A minibinder against a Deinococcus sigma-70 region 2 domain protein

The target was an RNA polymerase sigma-70 region 2 domain-containing protein from Deinococcus, and the sequence used may cover just one domain of it.

Target sequence: MEQDLRDIFRDPSSDQALQDSAILLQGLADGDEAALCLLHRQYAGQLLTLAMRQGLSNPEQAVEDAFMLMYRSAGCFTRCALEPSIWIIGMAFWHFRRMRSDSVGSP

Starting design, a minibinder of 73 residues: SEEETFDLIFSILAAEKEPNPEEILNKKYDELKKRLSKDFIDFLIEFVEEFPKKFPKKFKKFLIKFLKKLKND

Here is the predicted structure of the unmutated complex.
């Protein structure tokens, strides 16, 4: 239920990014594609679950598009005193909500 | 711009970390009414309700009342 063992089983290279989503988001704001990759590893599963709960027709694509939105909007995170996970999930939820509105007939 | 709107939206959520979040939001009421579309207000309500564990109950209750007042004003 609670995730007290999360991330312990990651390979060593991913452990350094695990505990500091704020540093990764700053990296996005600086245009660091490696930071984007690490954030994707850390959050993609949670965001995919969210996208599926929203009933999106292509939830995997929605997750990828959400990371692109975060990448181009990361300056917003650096300007607010918001918990990193709240910002990440908020940006994704905003995007999924819009896709839900557009969804059914649009390729 | 979209970035300015995201700054505004997430500054509302960040108010929880301030000493007087209710006072801060009430002082911003007129600005938020002018700048925030009903669609963004609906987003904030939905987000806070979908992720109740991310927000203290006291702040959530105030924020939902505040946003509904803002939407309907």
């Amino acid at each position: 239920m609670e995730q007290d063992l999360r991330d312990i089983f990651r390979d060593p290279s991913s452990d350094q990014a695990l505990q500091d989503s704020a540093i990764l988001l700053q990296g996005l704001a600086d245009g660091d594609e490696a930071a984007l990759c690490l954030l994707h590893r850390q959050y993609a599963g949670q965001l995919l679950t969210l996208a599926m709960r929203q009933g999106l027709s292509n939830p995997e694509q929605a997750v990828e598009d959400a990371f692109m939105l975060m990448y181009r909007s990361a300056g917003c995170f650096t300007r607010c005193a918001l918990e990193p996970s709240i910002w990440i999930i908020g940006m994704a939820f905003w995007h999924f909500r819009r896709m839900r509105s557009d969804s059914v007939g649009s390729p | 711009s979209e970035e300015e709107t995201f700054d505004l939206i997430f500054s509302i959520l960040a108010a929880e970390k301030e000493p007087n979040p209710e006072e801060i939001l009430n002082k911003k009421y007129d600005e938020l009414k002018k700048r925030l579309s009903k669609d963004f207000i609906d987003f904030l309500i939905e987000f806070v309700e979908e992720f109740p564990k991310k927000f203290p109950k006291k702040f959530k209750k105030f924020l939902i009342k505040f946003l509904k007042k803002l939407k309907n004003d």

The starting design met the target with its first and third helices and the loop after the third. On helix 1, Phe6 and Phe10 covered a hydrophobic patch that included target Leu82, Trp87, Met91 and Trp94. On helix 3, Phe40, Phe43 and Phe47 lay along the target helix running through Ile86, Gly90, Phe93 and Trp94. The loop added Phe51, Lys54 and Phe55 around target Ile86 and Ile89. Acidic binder side chains bordered this aromatic core and paired with target Arg53, Arg79, Arg97, Arg98 and Arg100.

All structures and binding outcomes here were computed, and none was checked by experiment. Each mutant was built on and compared with the current lead, which at first was the starting design. Changes always refer to the binder.

Mutant 1. Phe6→Leu came out behind in the prediction. Leucine still lay against target Met91 and Trp94, as the helix 1 phenylalanine had. The partners were the same, but a smaller, branched side chain probably covered them less well than a flat ring.

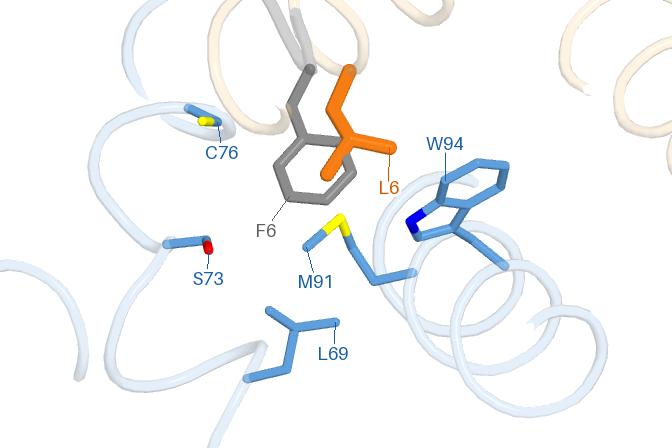
Phe6→Leu, with the old side chain in gray, the new one in orange, and target residues including Met91 and Trp94 in blue. The close-ups each come from a single predicted structure, whose polar contacts are dashed; the description keeps to bonds found in a majority of the models.

Mutant 2. With Phe6→Arg, computed binding went down. Arginine kept contact with target Met91 and Trp94 and added a hydrogen bond to target Ser73. That bond apparently did not repay the cost of replacing a ring with a charged group beside a hydrophobic surface.

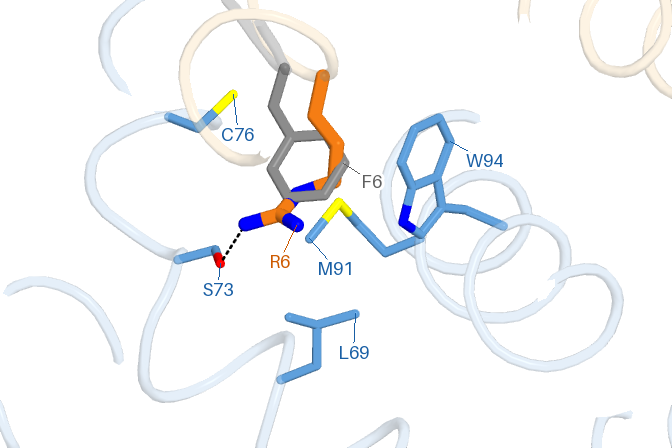
Phe6→Arg beside target Ser73, Met91 and Trp94.

Mutant 3. Leu32→Ile + Asp39→Glu + Lys53→His was computed to be favorable and became the current lead. Binder positions 32 and 53 had no lasting contact with the target before or after. On helix 3, Asp39 had formed a salt bridge with target Arg97, whereas the longer glutamate rested against target Trp94. That exchange may have helped, but none of these changes was tested alone.

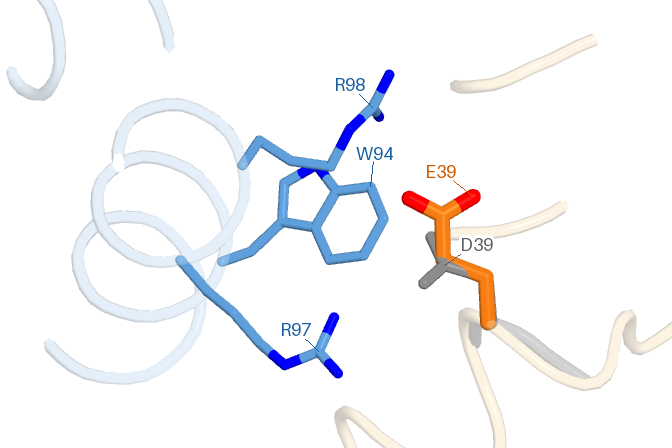
Asp39→Glu with target Trp94, Arg97 and Arg98.

Mutant 4. Ala14→Gly + Glu46→Arg + Phe55→Leu fell far behind in the prediction. The mutant could not be placed reliably on the target, so its contacts were unknown. Glu46 had paired with target Arg97 and Arg100, which an arginine would be expected to repel. Glycine may also have loosened helix 1, and leucine removed a ring that had leaned on target Ile86.

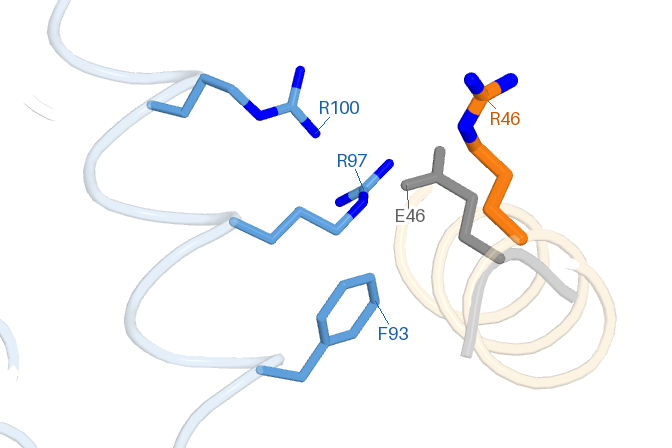
Glu46→Arg near target Phe93, Arg97 and Arg100, with the mutant laid onto the earlier design's pose.

Mutant 5. Phe43→His sent computed binding sharply down. From helix 3, the phenylalanine had touched target Gly90, Phe93, Trp94 and Arg97. Histidine kept only Trp94 and Arg97, and binder Glu46 lost its salt bridge to target Arg100. A smaller, more polar ring seemed a poor filling for this central hydrophobic site.

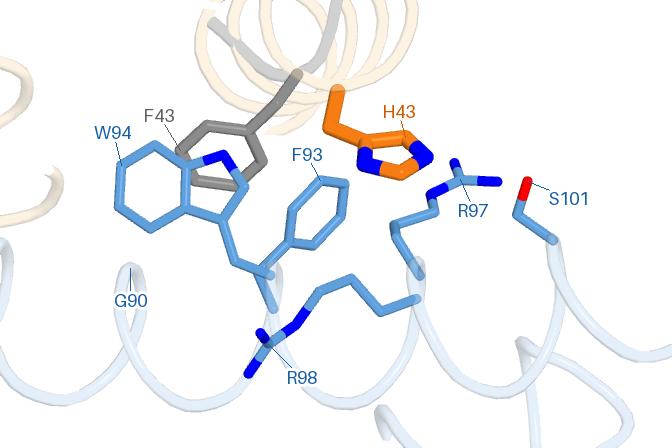
Phe43→His among target Gly90, Phe93, Trp94 and Arg97.

Mutant 6. Lys54→Phe came out ahead in the prediction and was carried forward in the current lead. The loop lysine had hydrogen-bonded to target Ser85 and touched target Ile86. Phenylalanine gave up the hydrogen bond but lay across both Ile86 and Ile89 of the target, suggesting that this patch was better served by nonpolar cover than by a flexible, charged side chain.

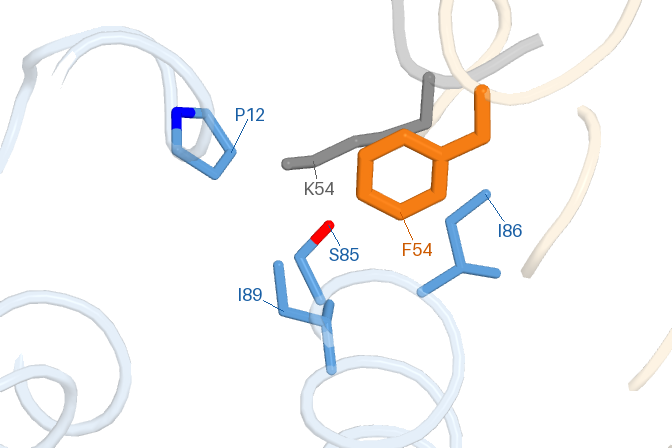
Lys54→Phe with target Ser85, Ile86 and Ile89.

Mutant 7. Asp42→Glu left computed binding about level and was not kept. Aspartate had only grazed target Arg97, and the longer glutamate reached it to form a salt bridge. Exposed ion pairs often yield little because water competes for both charges, and here binder Phe55 also slipped off target Ile86.

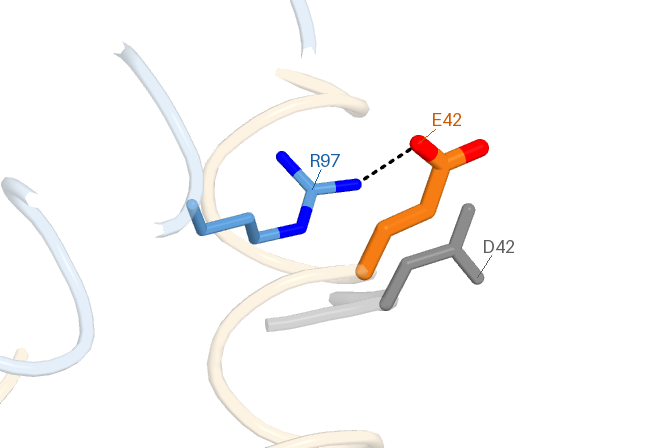
Asp42→Glu next to target Arg97.

Mutant 8. Asn20→Glu roughly tied with the current lead in the prediction, so the lead stayed. Neither side chain engaged the target from this loop. Contacts appeared elsewhere, including a salt bridge from binder Asp42 to target Arg97, but brought no clear benefit.

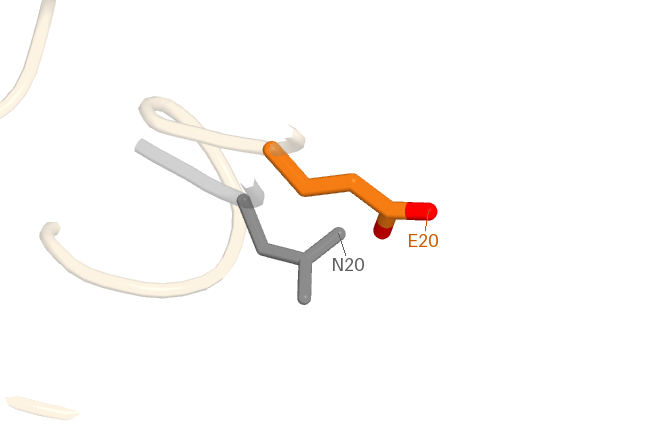
Asn20→Glu, with no target residue near enough to be drawn.

Mutant 9. Asp42→Asn + Phe43→His + Glu46→Asp was computed to be unfavorable. His43 made a backbone hydrogen bond with target Trp94 but lost the packing against target Phe93 and Trp94. Asp46 held target Arg97 without reaching Arg100, and Asn42 had no stable partner. Given mutant 5, histidine was the likeliest cause.

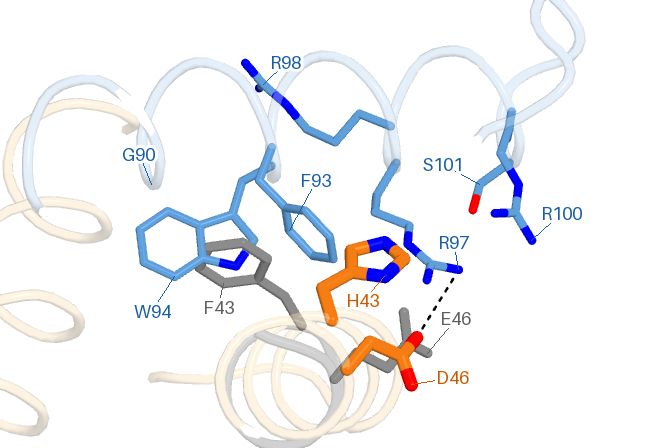
Phe43→His + Glu46→Asp with target Phe93, Trp94, Arg97 and Arg100.

Mutant 10. For Glu2→Asp + Glu3→Trp + Asp42→Trp, computed binding dropped. Glu3 had formed a salt bridge with target Arg79; tryptophan instead settled against target Trp87, Gly90, Met91 and Trp94. Binder positions 2 and 42 made little or no contact either way. The new ring may have crowded a surface already served by binder Phe6 and Phe10, though the effects of the changes could not be separated.

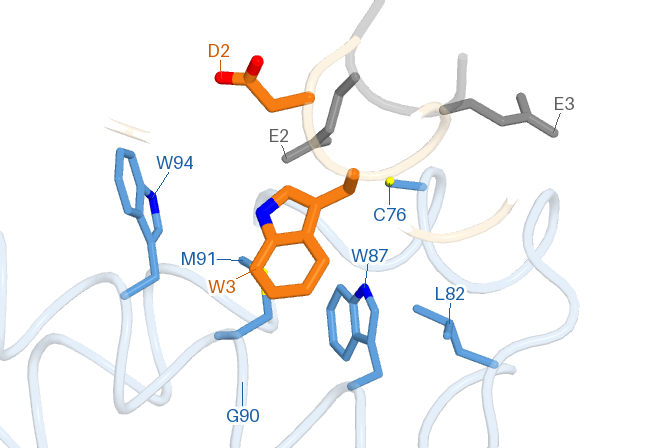
Glu2→Asp + Glu3→Trp with target Trp87, Gly90, Met91 and Trp94, the old binder laid onto the new pose.

Mutant 11. Phe43→His, now on the lead carrying Phe54, came out behind in the prediction. Histidine retained target Arg97 but let go of target Phe93 and Trp94, and the bridge from binder Glu46 to target Arg100 disappeared again. The extra loop ring evidently did not make Phe43 dispensable.

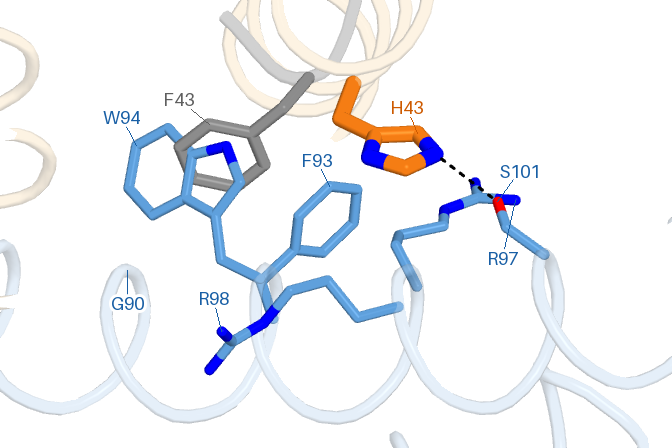
Phe43→His beside target Phe93, Trp94 and Arg97.

Mutant 12. Phe6→Lys + Lys27→Glu + Phe54→Leu lowered computed binding. Lys6 stayed on target Met91 and Trp94 but lost target Leu69, which Phe6 reached in the current lead. Leu54 still touched target Ile86 and Ile89, and binder position 27 remained out of contact. Earlier results pointed to the loss of Phe6, although the smaller side chain at 54 may have contributed.

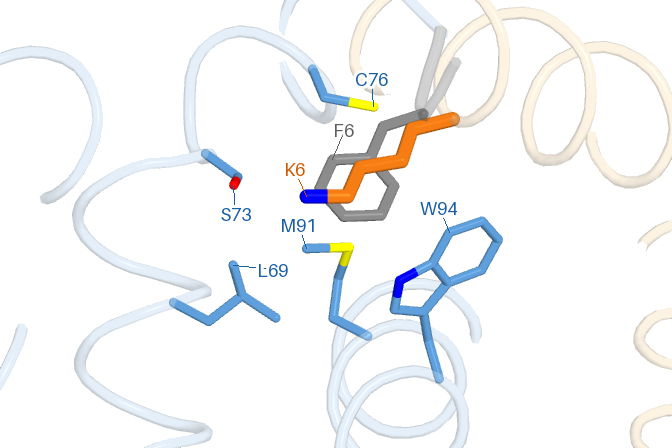
Phe6→Lys with target Leu69, Met91 and Trp94.

Mutant 13. Phe43→Val was computed to be unfavorable. Valine touched the same target residues, Phe93, Trp94 and Arg97, yet binder Phe10, Glu46 and Phe55 lost their respective contacts with target Gly90, Arg100 and Ile86. Hydrophobic character alone seemed insufficient here, and the bulk of the ring may have helped seat the rest of the interface.

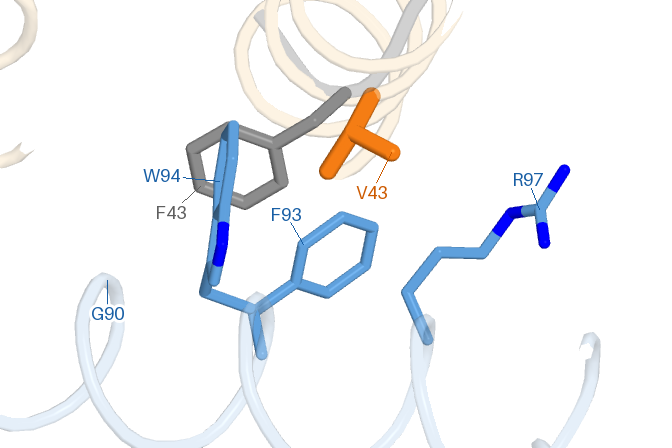
Phe43→Val among target Gly90, Phe93, Trp94 and Arg97.

Mutant 14. When Phe6→Leu was made on the current lead, computed binding went down. Leucine kept target Met91 and Trp94 but fell short of target Leu69. As in mutant 1, binder Glu2 gained a hydrogen bond to target Trp94, which apparently could not compensate for the ring.

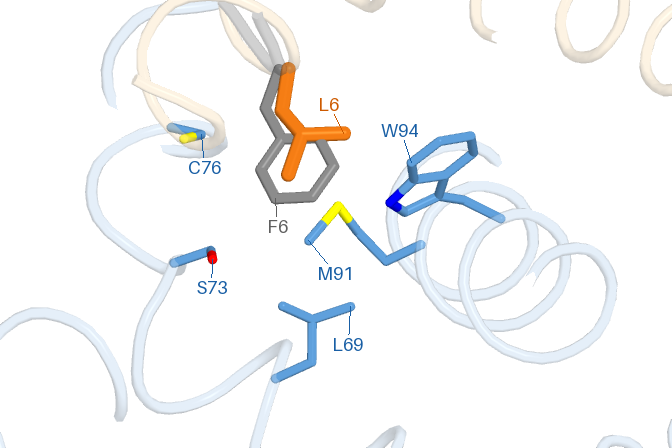
Phe6→Leu beside target Leu69, Met91 and Trp94.

Mutant 15. Phe40→Trp was computed to be about neutral and was not carried forward. Both rings rested on target Trp94 from helix 3. The larger one found no additional partner, which suggested room at this position but little more surface to gain.

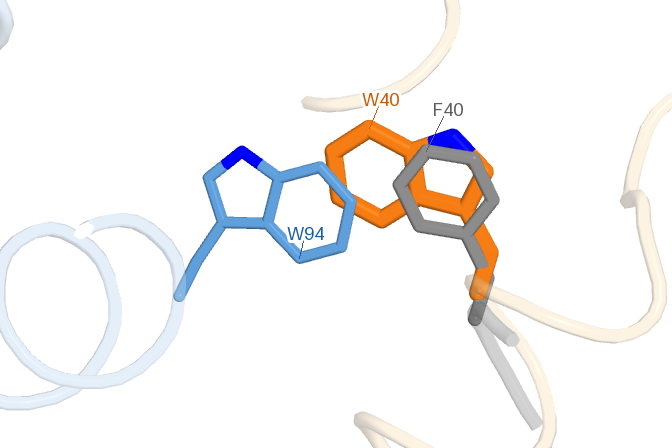
Phe40→Trp next to target Trp94.

Mutant 16. Asn26→Arg + Lys28→Ala + Lys69→Glu made no clear difference to the prediction, and the current lead stood. These positions on binder helices 2 and 4 had no persistent target contact before or after, which probably explained why their charges could be altered together so freely.

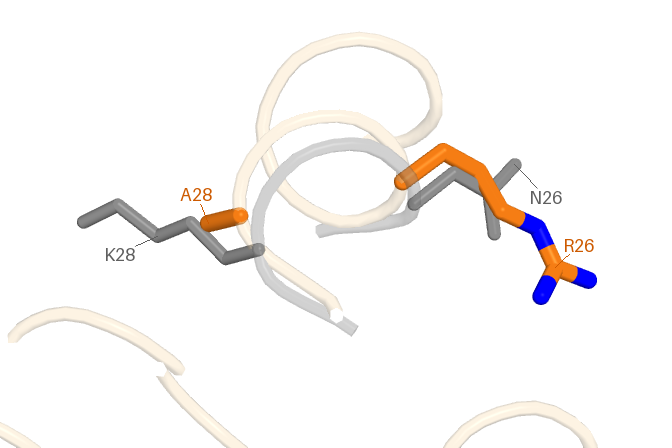
Asn26→Arg + Lys28→Ala, with no target residue close enough to appear.

Mutant 17. With Glu50→Asp, computed binding held about steady, and the lead kept its glutamate. The shorter acid stayed against target Phe93 but lost the salt bridge to target Arg53, so that ion pair appeared to contribute little.

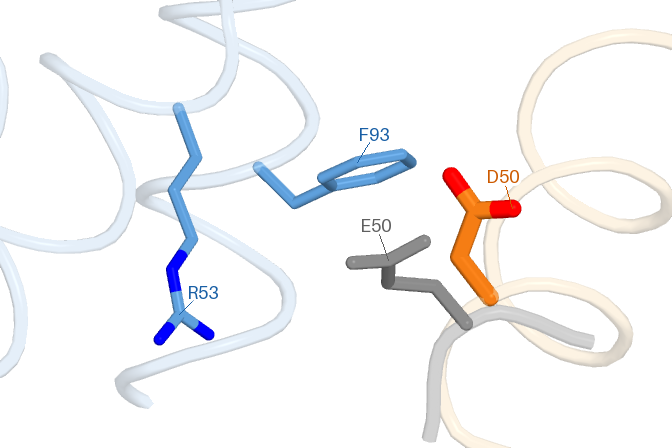
Glu50→Asp with target Arg53 and Phe93.

Mutant 18. Glu3→Gln + Phe10→Met + Leu13→Val was computed to be strongly unfavorable. Gln3 traded the salt bridge with target Arg79 for a hydrogen bond to the backbone of target Arg72. Met10 kept target Cys80, Leu82, Trp87 and Met91 but no longer reached Gly90, while Val13 still touched target Leu82. Losing a charge pair and hydrophobic bulk together plausibly weakened the fit of helix 1, but no single change could be blamed.

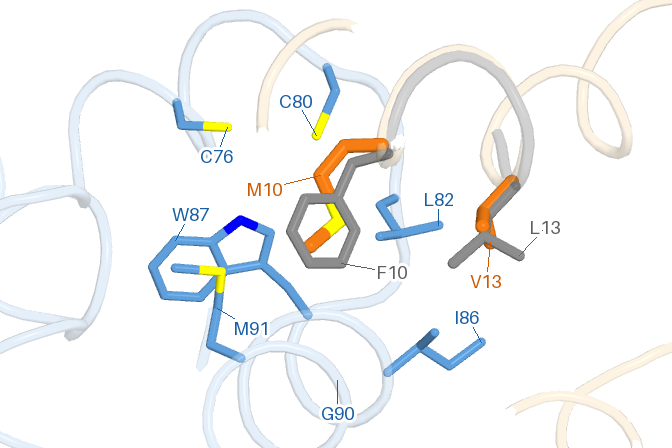
Phe10→Met + Leu13→Val with target Cys80, Leu82, Trp87, Gly90 and Met91.

Mutant 19. Glu46→Asp came out about even in the prediction and was not adopted. Aspartate kept the contact with target Phe93 and the salt bridge to target Arg97, but lost the packing along Arg97 and the bridge to target Arg100. This tolerance supported the view that histidine had been the main liability in mutant 9.

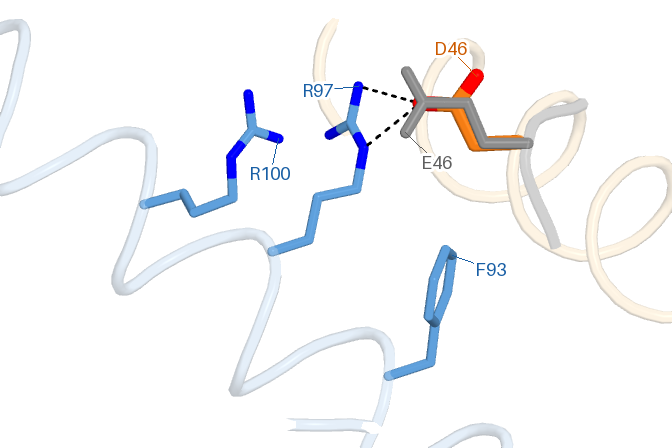
Glu46→Asp beside target Phe93, Arg97 and Arg100.

The best design overall was mutant 6, which carried Leu32→Ile + Asp39→Glu + Lys53→His + Lys54→Phe. It came out ahead of the starting design in the prediction, and its interface was modelled with confidence.

Final sequence: SEEETFDLIFSILAAEKEPNPEEILNKKYDEIKKRLSKEFIDFLIEFVEEFPHFFPKKFKKFLIKFLKKLKND

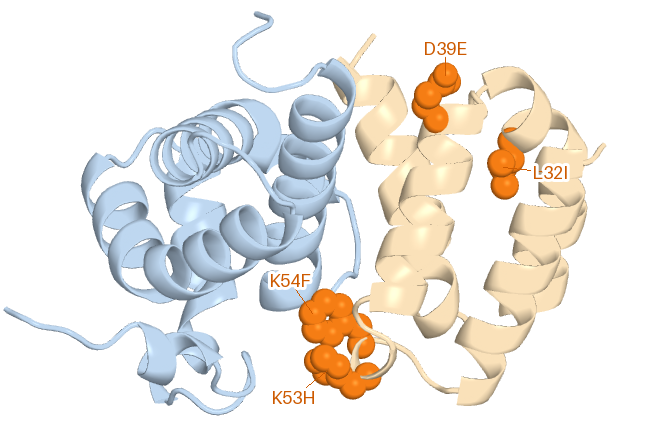
The final complex, with the target in pale blue, the binder in pale orange, and the side chains that differ from the start as orange spheres.

Against this target, the predictions favored broad aromatic cover of the helical face from Ile86 to Trp94. Binder Phe6, against target Leu69, Met91 and Trp94, and binder Phe43, against target Phe93, Trp94 and Arg97, had the firmest support, since every replacement tried lowered computed binding. At binder position 54, phenylalanine over target Ile86 and Ile89 was preferred to lysine, and position 40 accepted either phenylalanine or tryptophan. Binder Phe10 and Phe55 were changed only alongside other residues, and Phe47 and Phe51 never, so the case for keeping them rested mainly on their modelled contacts.

Around that core, the favored designs set acidic side chains opposite the target's arginines, notably binder Glu3 and Asp7 at target Arg79 and binder Glu46 at target Arg97. Either acid served at binder positions 42, 46 and 50, and an extra salt bridge did not by itself raise computed binding. The predictions argued against shrinking the core rings or making them polar or charged and, less certainly, against removing or reversing the negative charges at binder positions 3 and 46.